The target is a cyclic nucleotide-binding domain-containing protein from Pseudoalteromonas, and the sequence here may cover just one domain of it. Its site combines a helical surface, bearing both nonpolar and charged side chains, with neighbouring strands.

Target sequence: MSKELVIAKNHVLFKQGDKAECVYVVRSGKIKLVKSKMGQSIVIGYFGTGEFLGEMAIITGSLTSCTAIASENTVLQVYERARFEEMLANNAGVAARIIEGLAVRLEKTTERLMEPVTLLEAENH

The starting design is a three-helix minibinder of 63 residues: SAPERVRAIDARYRELVARARENPDDLDLLLAILREHRGLESILEEEPEMFRYMVEVDRRAGR

Folding the sequences together gives this model.
């Protein structure tokens, strides 16, 4: 069974290092994912309507790797772990949407890392 | 090295994106994509210079 969650701008949905219990789908609004290390933070990406959050940690059985924060007033559909795992295993449409979303995110994140790579290579002469 | 690891992922992601568009419900593809995501995350976690440069690039871009 899924339910709707309404959160305000700046609400922290989950923190880096939390145990993943739910997958979220953005129905309206925007969520940013932030990774923190040694007192500094980077925004990994922004997630809008139709996009999934939290699914990677559930699929891999790991803790969350980022903090999720509402960057504006946001409405989410919430799926508990067991329900999400059932949906993924038994619904080809759900799997397809997850795969497509993750592929796009992989492309975007890799592109963002290329500038730091170039800077690091230039420094190592 | 972090540059080599990112460049290797960069070389592979084009194929993964193409496969996702053609075979979007392939669970082996899901695992392949997740593996690449873990690779990128581990670089940021394990290589302080990469994380520092990412912070600097985002700051210059106004993030």
């Amino acid at each position: 069974m899924s339910k709707e969650l309404v959160i305000a701008k700046n609400h922290v949905l989950f923190k880096q290092g939390d145990k993943a219990e739910c997958v979220y789908v953005v129905r309206s609004g925007k969520i940013k994912l932030v990774k923190s290390k040694m007192g500094q933070s980077i925004v990994i990406g922004y997630f809008g309507t139709g996009e999934f959050l939290g699914e990677m940690a559930i699929i891999t059985g790991s803790l969350t790797s980022c903090t999720a924060i509402a960057s504006e007033n946001t409405v989410l559909q919430v799926y508990e772990r067991a329900r999400f795992e059932e949906m993924l295993a038994n619904n080809a449409g759900v799997a397809a949407r997850i795969i497509e979303g993750l592929a796009v995110r992989l492309e975007k994140t890799t592109e963002r890392l290329m500038e730091p790579v170039t800077l690091l290579e230039a420094e190592n002469h | 090295s972090a540059p080599e690891r990112v460049r290797a992922i960069d070389a592979r992601y084009r194929e993964l994106v193409a496969r996702a568009r053609e075979n979007p419900d392939d669970l082996d593809l899901l695992l392949a994509i997740l593996r690449e995501h873990r690779g990128l995350e581990s670089i940021l976690e394990e290589e302080p210079e990469m994380f520092r440069y990412m912070v600097e690039v985002d700051r210059r871009a106004g993030r």

All structures and changes in binding come from computation, not experiment. Each round is compared with the parent, the best design up to that point, and mutations always refer to the binder.

Round 1. What does p.Asp26Asn + p.Phe51Ser + p.Arg52Ala do to the starting design?

Result: Predicted binding is much weaker, and the variant cannot be placed reliably on the target. In the parent, Phe51 on helix 3 lies across target Lys35, Ser36, Lys37, Gln40, Ser41 and Ile42, while binder Asp26 and Arg52 only graze target Ile99 and Glu123, respectively. Losing the broad aromatic contact is a plausible cause, but the three effects cannot be separated. The starting design remains the parent.

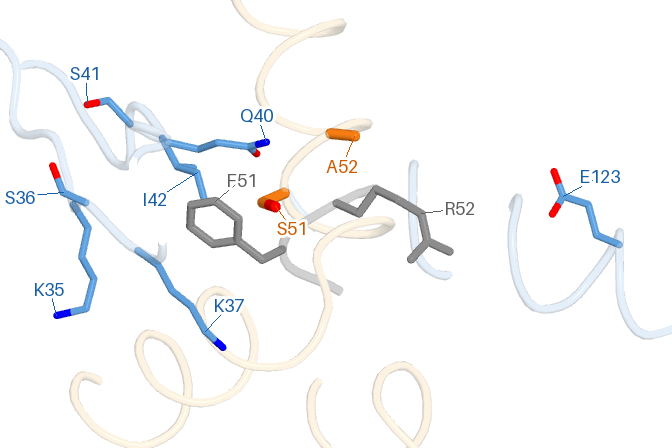
The mutations p.Phe51Ser + p.Arg52Ala near target Lys35, Lys37, Ile42 and Glu123, with old side chains gray, new ones orange and target residues blue. Throughout, dashed lines are the polar contacts of just the one model drawn; the description keeps to bonds found in a majority of the models.

Round 2. How does p.Glu45Val, on helix 2, fare?

Result: The modelled interface deteriorates. Binder Glu45 forms a salt bridge with target Lys35 and a backbone hydrogen bond to target Lys37. Valine keeps only the backbone bond, suggesting that the negative charge is useful beside these lysines. The mutation is dropped.

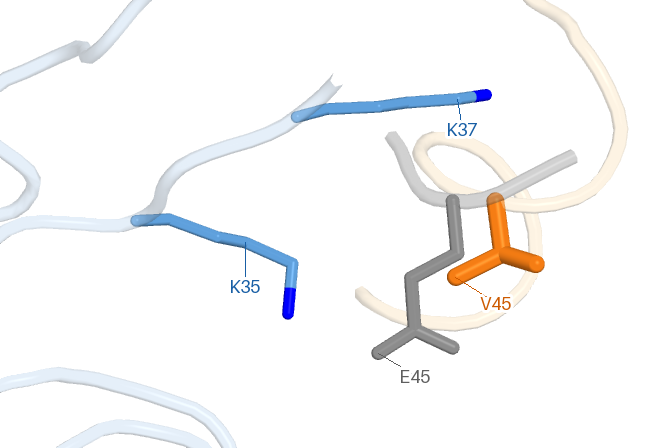
The mutation p.Glu45Val beside target Lys35 and Lys37.

Round 3. What follows from p.Leu30Phe, earlier in the same helix?

Result: Predicted binding weakens sharply, and the parent stays. Binder Leu30 nestles against target Ile59, Leu88 and Ile99. Phenylalanine is also nonpolar, so its larger, rigid ring may be the difficulty, although there is no trustworthy model of the complex to confirm this.

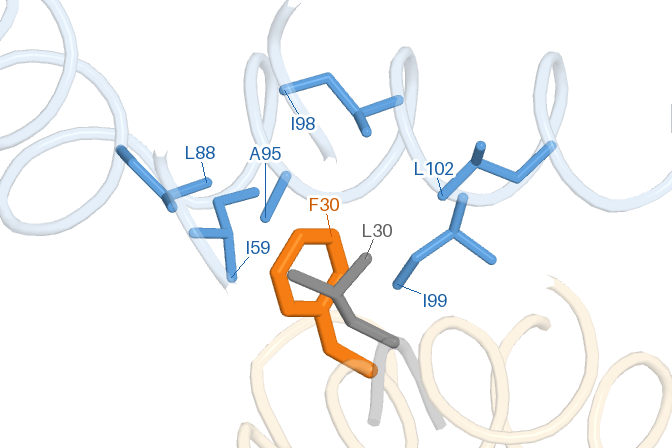
The mutation p.Leu30Phe among target Ile59, Leu88, Ile99 and their neighbours.

Round 4. What is the effect of p.Pro3Asp, at the start of helix 1?

Result: Binding is predicted to be weaker. Binder Pro3 rests against target Leu120 and Glu121, whereas aspartate makes no lasting contact. The salt bridge from binder Arg7 to target Glu121 also disappears. An acid probably sits poorly beside a leucine and another acid, and proline is retained.

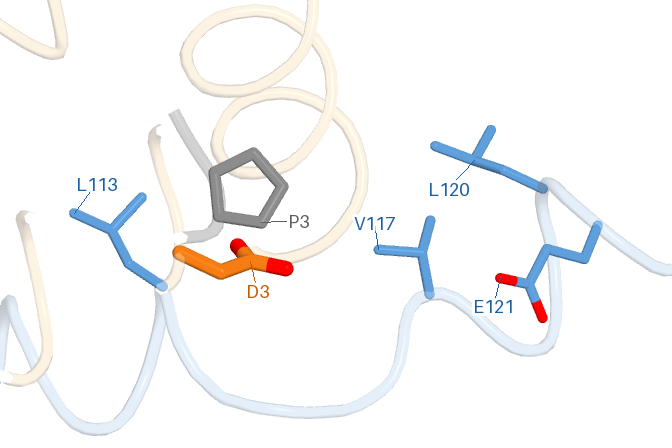
The mutation p.Pro3Asp with target Leu113, Val117, Leu120 and Glu121.

Round 5. How does p.Leu30Lys + p.Leu44Ile + p.Phe51Ile compare with the parent?

Result: Its predicted binding is weaker, so it is set aside. Binder Lys30 still reaches target Ile99 but loses Ile59 and Leu88. On helix 2, Ile44 keeps target Lys35 and exchanges Ile42 for Leu113, while binder Ile51 gives up target Lys35 and Ser41. A charge in a nonpolar patch and thinner coverage of the strands could both contribute.

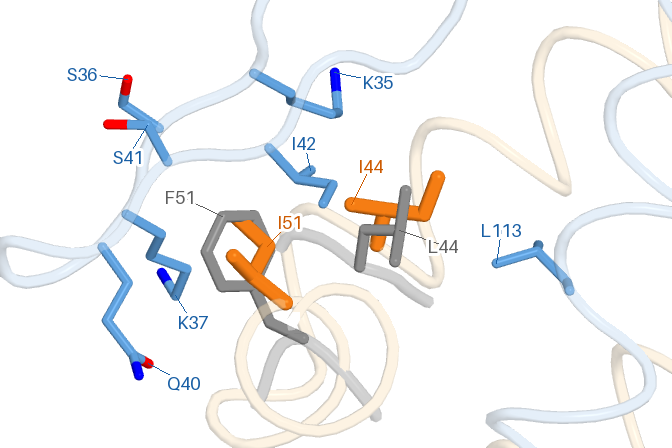
The mutations p.Leu44Ile + p.Phe51Ile near target Lys35, Lys37, Ile42 and Leu113.

Round 6. What happens with p.Asp26Ala, in the loop between helices 1 and 2?

Result: The modelled interface deteriorates severely, leaving no dependable binding arrangement. Binder Asp26 only brushes target Ile99, so the contacts do not explain this, though the residue might help shape the loop. The finding also cautions against blaming round 1 on position 51 alone. Aspartate stays.

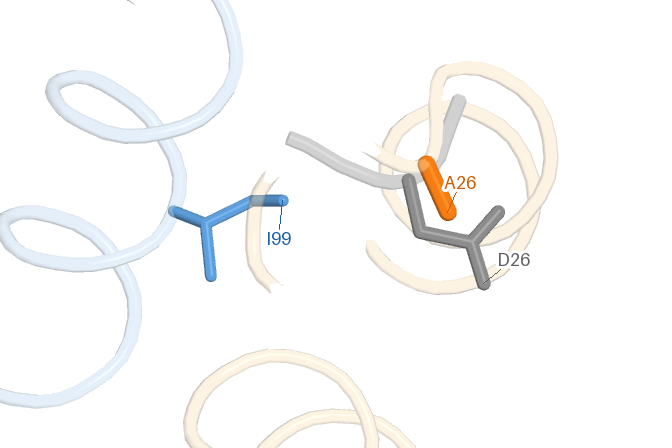
The mutation p.Asp26Ala next to target Ile99.

Round 7. Where does p.Ile33Lys + p.Glu41Ile + p.Arg60Gln lead?

Result: Predicted binding is far weaker, with no convincing complex, and the parent is unchanged. On its helix 2, Ile33 presses against target Leu102 and Ala103, and Glu41 hydrogen-bonds to target Ser65. Binder Arg60, on helix 3, hardly reaches target Leu119. Burying a lysine and removing a hydrogen bond may both be costly, but neither is tested alone.

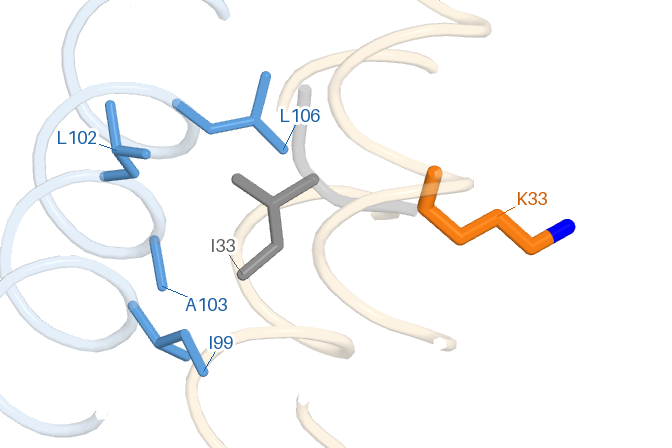
The mutation p.Ile33Lys, with the variant overlaid on the parent's pose, near target Ile99, Leu102, Ala103 and Leu106.

Round 8. What comes of p.Asp25Ser + p.Leu34Glu + p.Glu49Lys?

Result: The modelled interface deteriorates, and none of the three is kept. Binder loop position 25 still touches target Ala92, and Lys49 on helix 3 adds a salt bridge to target Glu123. On helix 2, however, Leu34 meets target Met56, Ile59 and Leu102, whereas glutamate meets Met56 and Thr60. Putting an acid on this nonpolar surface may outweigh the new charge pair.

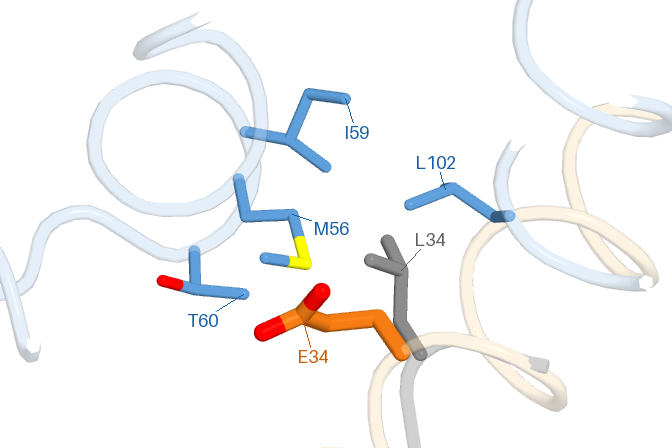
The mutation p.Leu34Glu with target Met56, Ile59, Thr60 and Leu102.

Round 9. Does p.Ile9Leu, on helix 1, make a difference?

Result: Yes, predicted binding is weaker. Binder Ile9 lightly touches target Leu106 and Thr110, while leucine skims only Thr110. So small a change in contacts offers little explanation. Isoleucine remains.

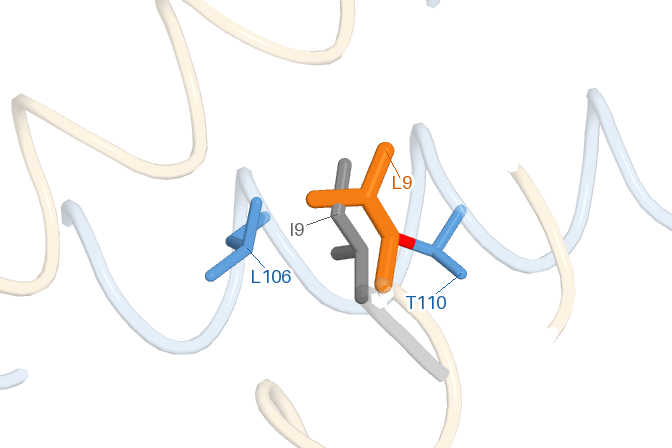
The mutation p.Ile9Leu beside target Leu106 and Thr110.

Round 10. How does the design respond to p.Ala2Ile + p.Arg38Lys + p.Glu45Gln?

Result: Weaker binding is predicted, and the parent stands. Binder position 2 has no stable contact either way, and position 38 loses a faint one with target Thr60. Like valine earlier, binder Gln45 keeps the backbone bond to target Lys37 but loses the salt bridge to Lys35. That loss may again matter, even though binder Glu41 leaves target Ser65 to pair with Lys35.

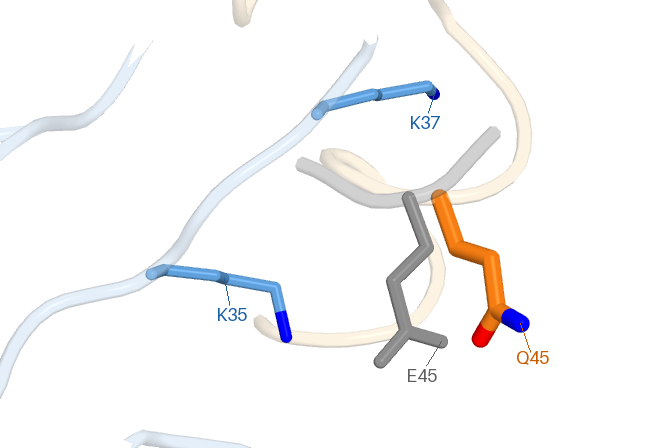
The mutation p.Glu45Gln beside target Lys35 and Lys37.

Round 11. What does p.Asp26Val + p.Glu49Asn + p.Tyr53Ile change?

Result: The modelled interface deteriorates, so the set is discarded. Binder Val26 settles against target Ile99, showing that a complex can still be modelled without aspartate there. On helix 3, Asn49 nearly loses target Leu120, and Ile53 keeps the tyrosine's neighbours but not its hydrogen bond to target Glu123. Either loss could contribute.

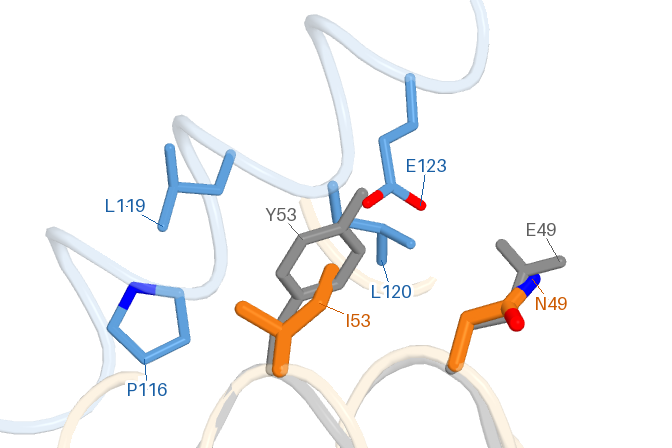
The mutations p.Glu49Asn + p.Tyr53Ile near target Pro116, Leu119, Leu120 and Glu123.

Round 12. What happens when p.Ile33Val removes a single carbon?

Result: Predicted binding weakens. Binder Val33 holds on to target Leu102 but no longer reaches Ala103, which suggests that the longer nonpolar side chain fills this space better. The parent keeps isoleucine.

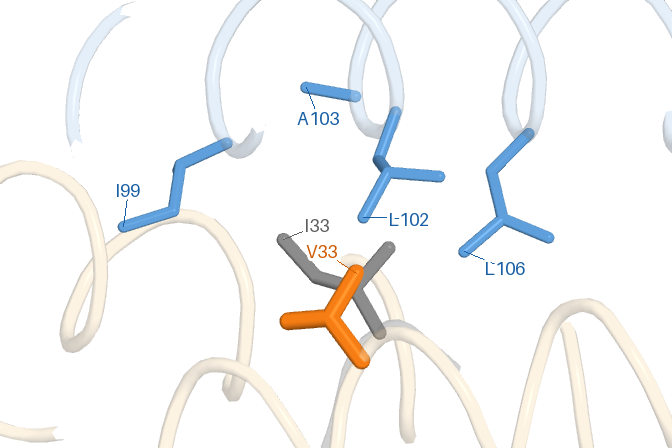
The mutation p.Ile33Val among target Ile99, Leu102, Ala103 and Leu106.

Round 13. How does p.Tyr13Arg, on helix 1, fare?

Result: Predicted binding is much stronger. Binder Tyr13 lies against target Leu106, Glu107 and Thr110. Arginine retains the first two contacts and adds a salt bridge to Glu107, probably suiting this spot because its hydrocarbon stem can cover the leucine while its tip meets the acid. Binder Glu41 also pairs with target Lys35, but that pairing appears without an overall gain in rounds 9 and 10. This variant becomes the parent.

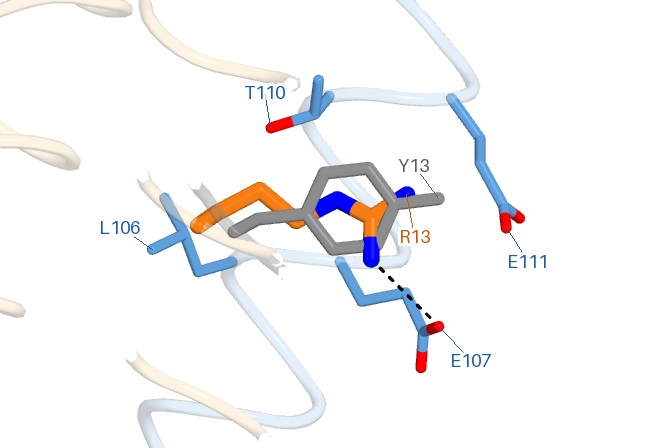
The mutation p.Tyr13Arg with target Leu106, Glu107, Thr110 and Glu111.

Round 14. What does p.Val17Leu + p.His37Met + p.Arg52Met do to the new parent?

Result: The modelled interface improves, and the binder shifts on the target. Leu17 on helix 1 keeps valine's contact with target Ala103. On helix 2, His37 touches target Met56, Arg105 and Leu106 and hydrogen-bonds to the backbone of Leu102, whereas methionine lies against Leu102 and Ala103. Binder Met52 reaches target Met38 and Gln40, where arginine has no stable partner.

In the new position, binder Ile9 also closes onto target Leu106, and binder Asp10 hydrogen-bonds to target Thr110. A better nonpolar fit is a reasonable inference, but no single mutation can take the credit. All three are carried forward.

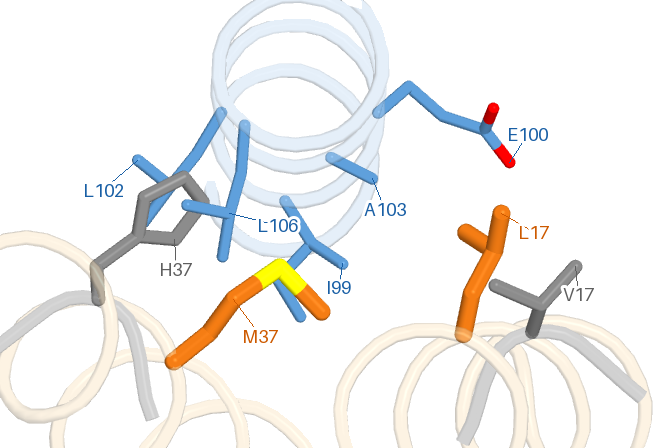
The mutations p.Val17Leu + p.His37Met, with the old binder overlaid on the new pose, near target Leu102, Ala103 and Leu106.

Round 15. What is the effect of p.Ile9Gln?

Result: Binding is predicted to be far weaker. Binder Ile9 now rests on target Leu106, but glutamine finds no lasting contact. The binder moves again, and its Asp10 loses the hydrogen bond to target Thr110. Together with round 9, this suggests that both the shape and the nonpolar character of isoleucine matter. The mutation is rejected.

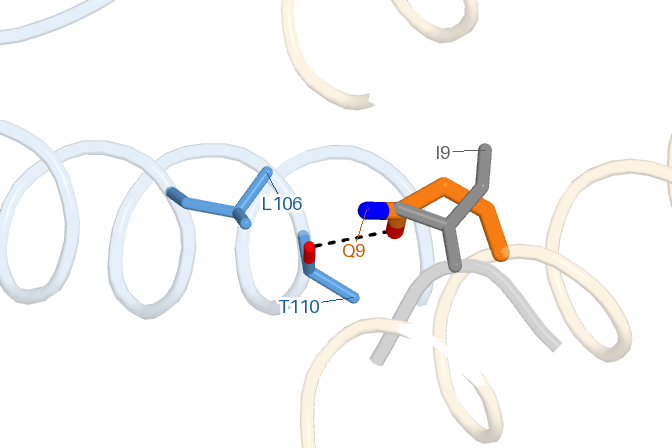
The mutation p.Ile9Gln beside target Leu106 and Thr110.

Round 16. How does p.Leu30Met compare with the parent?

Result: Predicted binding is essentially unchanged. In the current parent, Leu30 touches target Ala92, Ala95 and Ile99, while methionine touches Ala96 and Ile99. A flexible nonpolar chain appears to be tolerated without offering an advantage, so leucine stays.

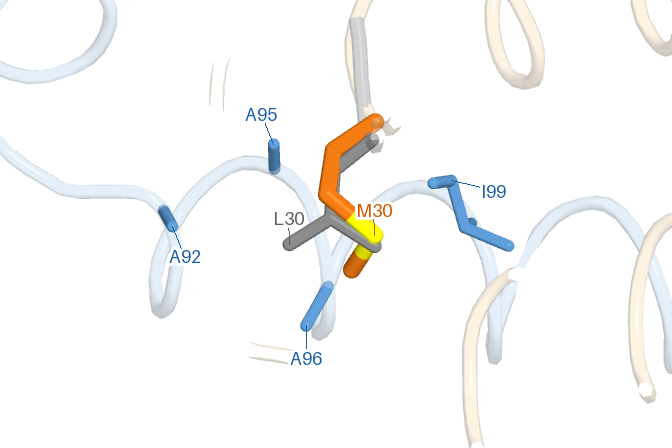
The mutation p.Leu30Met among target Ala92, Ala95, Ala96 and Ile99.

The best design overall comes from round 14 and carries p.Tyr13Arg + p.Val17Leu + p.His37Met + p.Arg52Met. Its interface is modelled with confidence, and its predicted binding is much stronger than that of the starting design.

Final sequence: SAPERVRAIDARRRELLARARENPDDLDLLLAILREMRGLESILEEEPEMFMYMVEVDRRAGR

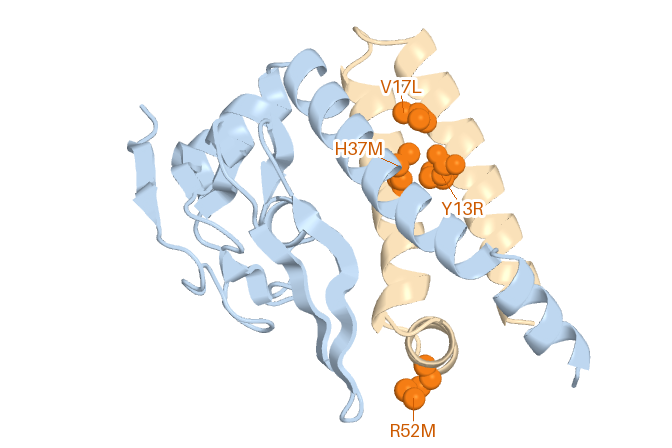
The whole final complex, with the target pale blue, the binder pale orange and the side chains that differ from the start as orange spheres.

Against this target's helices, the predictions favor well-fitted aliphatic side chains: binder Ile9 on target Leu106, and binder Leu30, Ile33 and Leu34 around target Ile99. The clearest single gain is arginine at binder position 13, beside target Glu107, although the final model shows close contact there without the salt bridge. Binder Leu17, Met37 and Met52 are favored as a group.

At the target's strands, the models favor broad coverage by binder Phe51 and an acid near target Lys35, supplied by binder Glu45 at first and Glu46 in the final arrangement. Further salt bridges join binder Arg21, Glu41 and Asp58 to target Glu100, Arg105 and Arg112, respectively.

The predictions argue against a phenylalanine at binder position 30, a shorter side chain at 33, an acid at 3 and, on the evidence of combined mutations, charges at 30, 33 or 34. They also favor leaving binder Ile9 and Asp26 alone, since a residue that seems scarcely to touch the target is not necessarily free to change.